Designing a minibinder against a Paracoccus Hpt domain-containing protein

The starting design is a 92-residue minibinder that rests its fourth and fifth helices, and the loop between them, on a helical face of an Hpt domain-containing protein from Paracoccus.

Target sequence: MTRISVLTVSEAARIDVQRLEQIIQELGEIAAGQIIGMALEQMALTLHRTVSAFQRGDPGMIVAHADKLSRLAWQMGMVTLTAVAIDVGACAERQDYTALAATVGRLERIGNHSLTELWDLRETP

Starting design: MSKKNEKVAKEILEVLKKDDGDGEFDLDDVINFFKGKDEIDLEDFLEVLKKSKKLRAAFKMLIQFAKDGEISIEDAYEILKNTFEALKKENQ

In silico complex, binder last:
Amino acid sequence: MTRISVLTVSEAARIDVQRLEQIIQELGEIAAGQIIGMALEQMALTLHRTVSAFQRGDPGMIVAHADKLSRLAWQMGMVTLTAVAIDVGACAERQDYTALAATVGRLERIGNHSLTELWDLRETP
Amino acid sequence: MSKKNEKVAKEILEVLKKDDGDGEFDLDDVINFFKGKDEIDLEDFLEVLKKSKKLRAAFKMLIQFAKDGEISIEDAYEILKNTFEALKKENQ
């Protein structure tokens, strides 16, 4: 009898906190705080630009923005956001617009949740 | 950039490549990062860079973000300056 695991809410927006702790240990609190803060701002901007490019029907820019977002998200330990951003880029590249619309909706939900969670982590001692 | 600063930039690159092993940086990346800026003495920076793993890690991350267009060179330089000044204070 095969048991099927149920995904939790934490798996839908997983952040690798150990990655963030490693950044702080490697860079020190001052540099890490500034770099993480700028990455957060850039991810928020890039998320907006990805959604806007989708609304304009510009698949080349969707791919470019999704790629940038996935790289930033990966560096910050945002595992789920990274995966969804990669999926958006793939849908745009193959011009699968039905999947693209669904995946961009998912990107926006996961992106907003992940960015809020990262912001809250910066403010909690 | 002066020939003296180019020599220091080459030494900076060598320090980063020894530490990382996977250098995605070249000399132009280092030169462009500091181009037109004089708030950091490059010889002093190099000496702290040799001693501080934190400064090496911060600089590598900042230069990569700036190179990829993820943040401006101006913002990256300001963060580097603040980090460098803080690390100099810790050594006193």

On binder helix 4, K54 lies against target L27 and G28, A57 against target E26, and M61, L62 and F65 against target I35, with F65 also reaching target Q75. In the loop, E70 meets target L72 and I71 meets target M38. On helix 5, D75 touches target M38, I79 covers target Q34, I35 and M38, and T83 sits on target A31.

All structures and effects described here are computed, and none has been confirmed by experiment. Each step makes one substitution in the working design, the best binder so far, and is judged against it.

The first step, I71F, puts an aromatic ring in place of the loop isoleucine resting on target M38. Predicted affinity is much lower. No reliable binding pose emerges, so contacts cannot explain why the ring fares badly in this sequence.

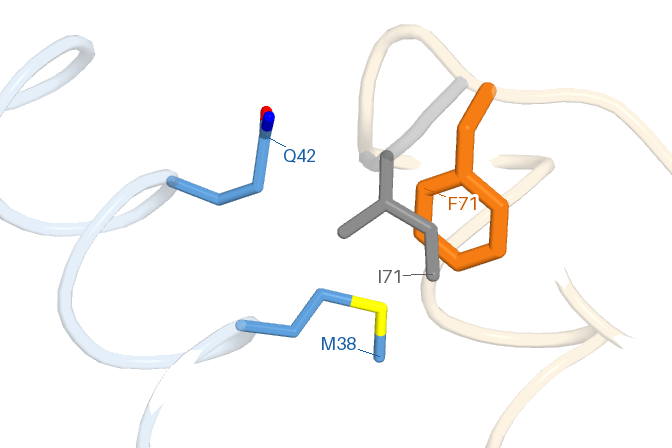
Binder I71F with target M38 and Q42, the old side chain in gray, the new one in orange and the target residues in blue. The close-ups each come from a single predicted structure, whose polar contacts are dashed; only those that persist from model to model count as bonds in the text.

On helix 4, A58H replaces an alanine that only grazes target L27 and A31. This is expected to hurt badly. The binder can no longer be placed with confidence, perhaps because a bulky, polar ring fits poorly so close to the target.

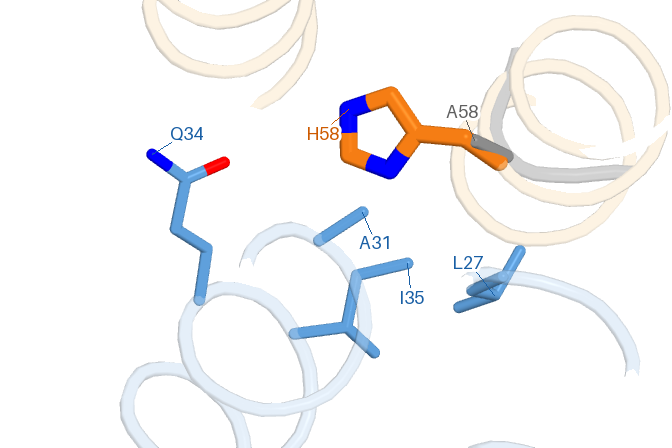
Binder A58H with target L27, A31, Q34 and I35.

E70R reverses the charge of the loop residue lying on target L72. Predicted affinity drops. The pose is again uncertain, though arginine plausibly suits neither that leucine nor the target's nearby positive K68 and R71.

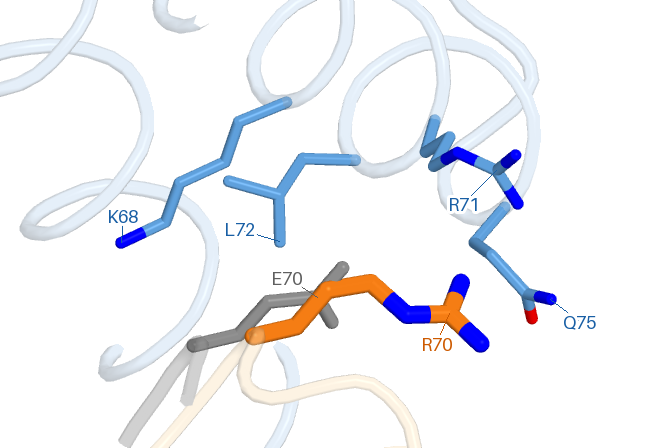
Binder E70R with target K68, R71, L72 and Q75.

E70L exchanges the same glutamate, on target L72, for a nonpolar side chain. It is expected to help greatly and enters the working design. The leucine nestles against target A39, L72 and M76, suggesting that this patch prefers hydrocarbon to charge. The pose also shifts: binder M61 leaves target I35 for Q22, E26 and L27, and binder K54 loses target L27 and G28.

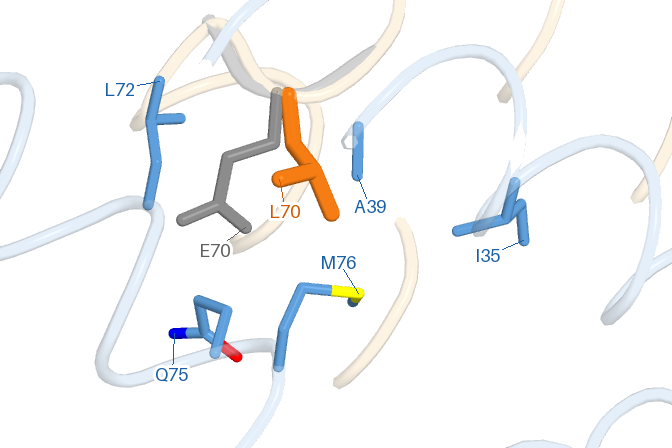
Binder E70L with target I35, A39, L72, Q75 and M76, the old binder overlaid on the new pose.

L87F enlarges a helix 5 residue that has no consistent contact with the target. Predicted affinity is essentially unchanged, and leucine stays. The phenylalanine finds no lasting contact either, probably because it lies outside the interface.

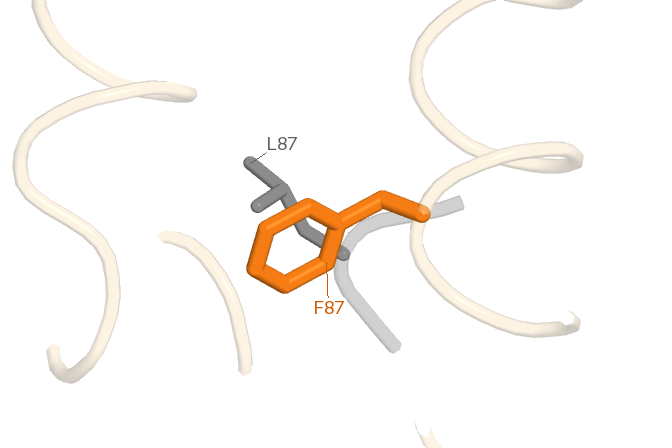
Binder L87F, with no target residue close enough to draw.

L62Y changes a helix 4 leucine that now leans on target L27. The substitution is expected to hurt. Tyrosine keeps that contact and adds target I35, but binder I71 loses its hold on I35. The larger, more polar side chain may gain its place at a neighbour's expense.

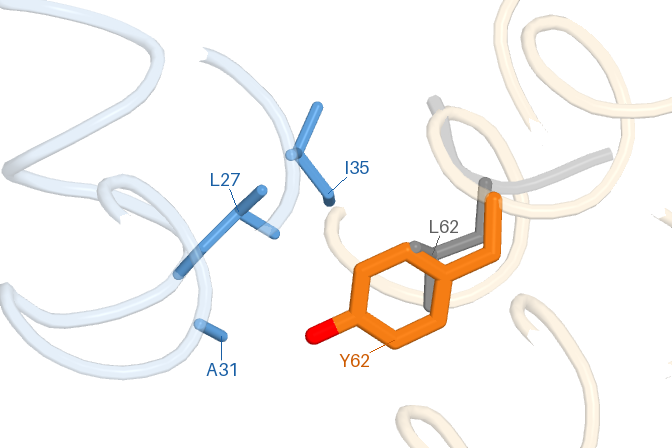
Binder L62Y with target L27, A31 and I35.

Back in the loop, I71N puts a small amide where isoleucine touches target I35 and M38. Predicted affinity is lower. Asparagine retains only M38, and its polar end is probably a poor cover for these nonpolar side chains.

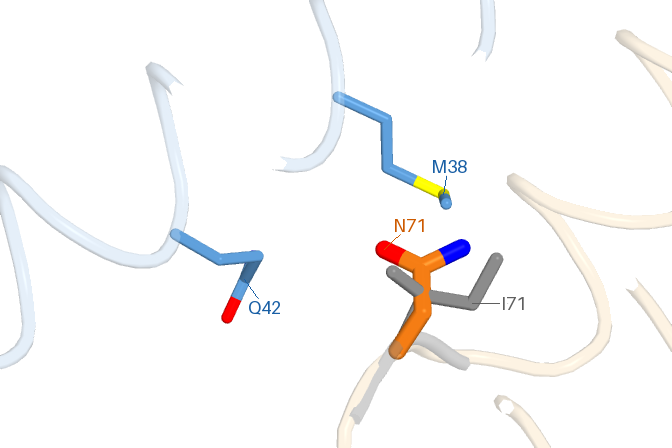
Binder I71N with target M38 and Q42, the old binder overlaid on the new pose.

A57S adds a hydroxyl to the helix 4 alanine beside target E26. It is expected to make little difference and is not kept. Serine only brushes E26, which suggests that this contact contributes little.

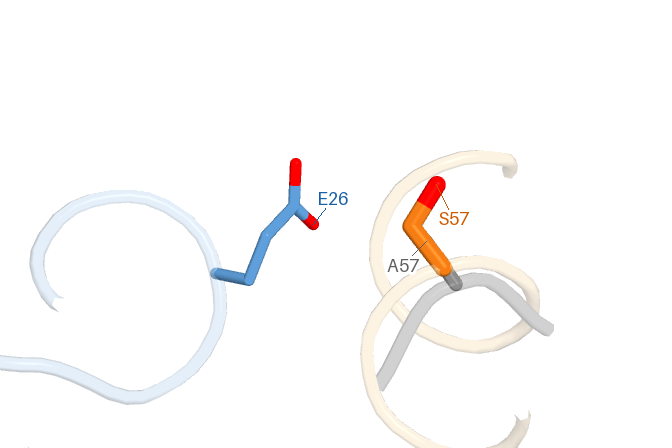
Binder A57S with target E26.

A58L lengthens the neighbouring alanine, now in faint contact with target E26 and L27. Predicted affinity falls. Leucine reaches target L27, A31 and I35, and the backbone of binder G69 gains a hydrogen bond to target K68. Binder I79 gains target M38, but binder M61 loses target Q22 and E26, and binder L62 trades target L27 for I35. The added bulk may disturb how helix 4 sits.

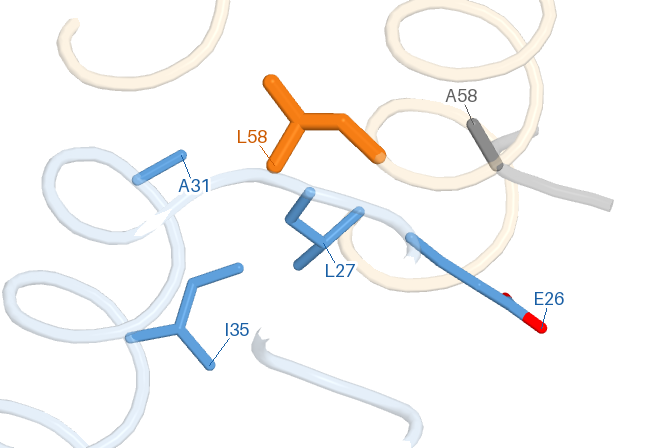
Binder A58L with target E26, L27, A31 and I35.

I63L changes the branching of a helix 4 residue with no regular target contact. Predicted affinity is higher, so it joins E70L in the working design. The leucine also stays off the target, leaving the gain unexplained by contacts; better packing within the binder is one possibility.

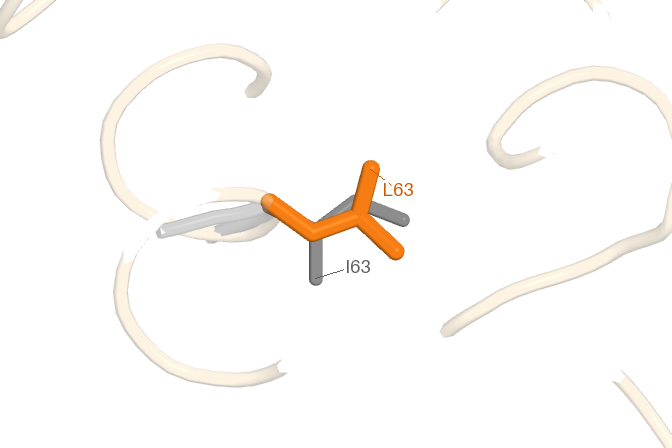
Binder I63L, with no target residue close enough to draw.

I71F is tried again on this working design, where the isoleucine touches target M38. It is expected to help a great deal and is carried forward. The ring spreads across target I35, M38, A39 and Q42. Binder A57 gains target L27 and binder I79 gains target M38, while binder F65 loses target I35. Since the first attempt, only E70L and I63L have changed. The adjacent L70 may seat the loop so that the ring fits, but no variant separates its role from that of L63.

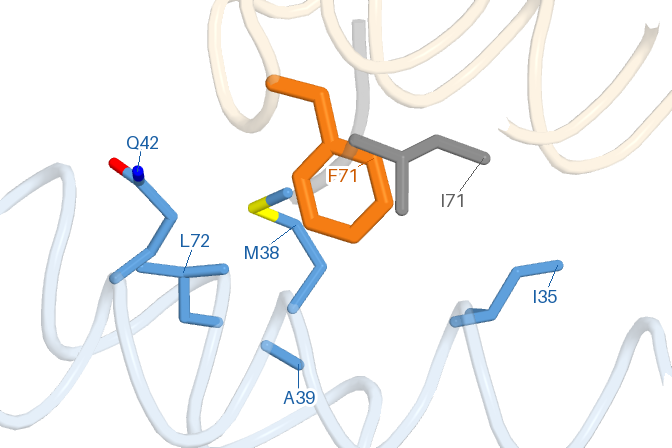
Binder I71F with target I35, M38, A39, Q42 and L72.

On helix 5, I79F brings a ring to the position covering target Q34, I35 and M38. Predicted affinity is far lower. Phenylalanine keeps those partners and adds target A31, but the binder shifts. Its K54 and A57 come off target L27, even as M61, L62 and F65 find new contacts. The ring probably needs more room than the previous pose allows.

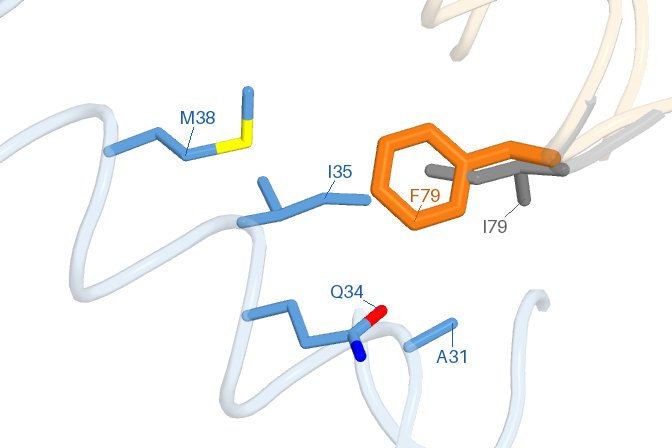
Binder I79F with target A31, Q34, I35 and M38, the old binder overlaid on the new pose.

D75G removes the helix 5 side chain lying against target M38. Predicted affinity holds about level, and aspartate is retained. Glycine hardly reaches M38 and binder A57 loses target L27, so neither contact appears essential.

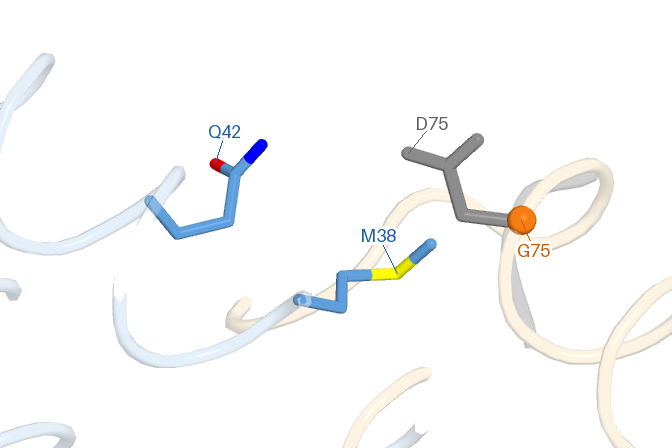
Binder D75G with target M38 and Q42.

I79Q makes the residue over target Q34, I35 and M38 polar. This is expected to hurt. Glutamine keeps Q34 and M38 but misses I35, and binder N82 loses its hydrogen bond to target Q34. A new hydrogen bond from the backbone of binder D68 to target R71 apparently cannot make up for these losses.

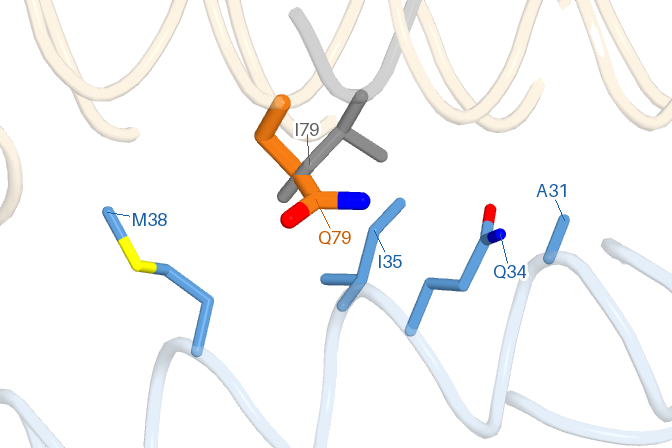
Binder I79Q with target A31, Q34, I35 and M38.

A58V modestly enlarges the helix 4 alanine, which now rests on target L27. No clear change in affinity is predicted, and alanine remains. Valine touches target L27 and A31, while binder A57 loses target L27 and binder I79 loses target M38. The site seems to accommodate valine more readily than the larger leucine or histidine.

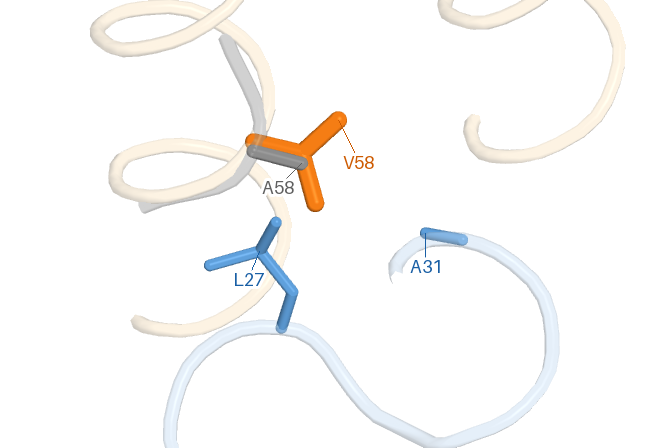
Binder A58V with target L27 and A31.

L70D places a short acid at the loop position now lying against target R71 and L72. Predicted affinity falls sharply. Aspartate gives up both contacts for a salt bridge with target K68, and binder F71 loses target I35, although binder F65 picks up target L72. Nonpolar packing here seems worth much more than a charge pair that must compete with water.

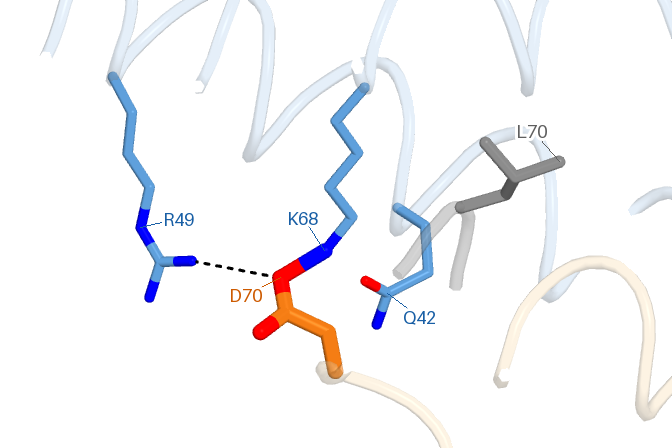
Binder L70D with target Q42, R49 and K68, the old binder overlaid on the new pose.

F65Y adds a hydroxyl to the helix 4 ring that sits against target Q75 and M76. It is expected to hurt severely. Tyrosine loses M76 and only skims Q75, and binder A57 loses target L27. The site likely lacks either the room or a hydrogen-bond partner for the hydroxyl.

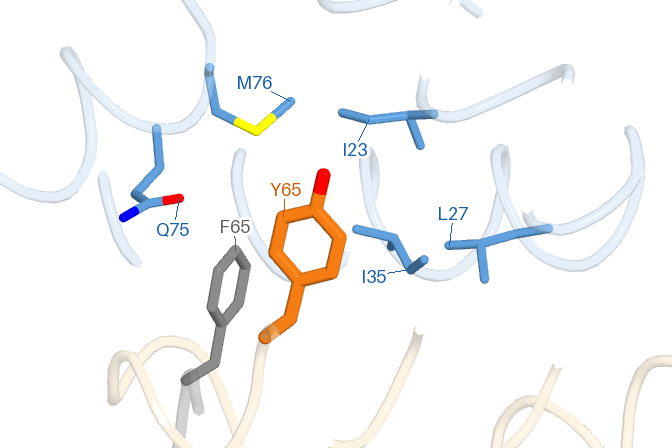
Binder F65Y with target I23, L27, I35, Q75 and M76.

The best design overall carries I63L, E70L and I71F. Its predicted affinity is much higher than that of the starting design, and its interface is modelled with confidence.

Final design: MSKKNEKVAKEILEVLKKDDGDGEFDLDDVINFFKGKDEIDLEDFLEVLKKSKKLRAAFKMLLQFAKDGLFSIEDAYEILKNTFEALKKENQ

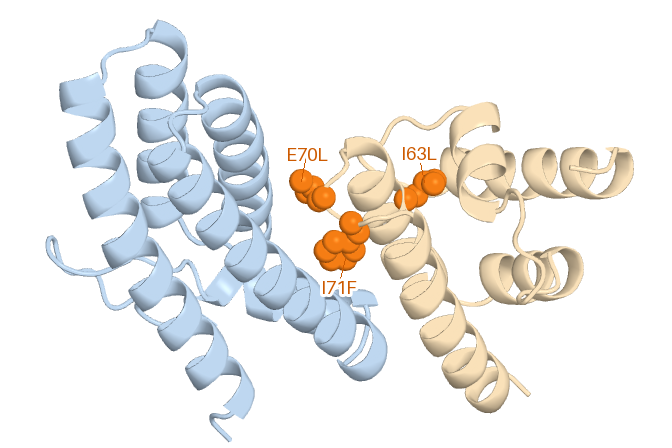
The whole final complex, with the target in pale blue, the binder in pale orange and the side chains that differ from the start as orange spheres.

The predictions favor a binder that covers the target's nonpolar surface at L27, I35, M38, A39, L72 and M76 with closely fitting hydrophobic side chains. The largest gains come in the binder's loop. Position 70 does best with leucine against target L72, and worse with every charged residue tried. Position 71 does best with phenylalanine across target I35, M38, A39 and Q42, but that benefit appears only in the design already carrying L70 and L63. Leucine at binder position 63 is favored despite making no direct contact.

On the binder's helices, the predictions favor phenylalanine at 65, isoleucine at 79, leucine at 62 and a small residue, alanine or valine, at 58. Positions 57, 75 and 87 tolerate the substitutions tried without gaining from them. The things to avoid are charge at 70, polar amides at 71 and 79, tyrosine at 62 and 65, and large side chains at 58 and 79, where touching more of the target still brings lower predicted affinity.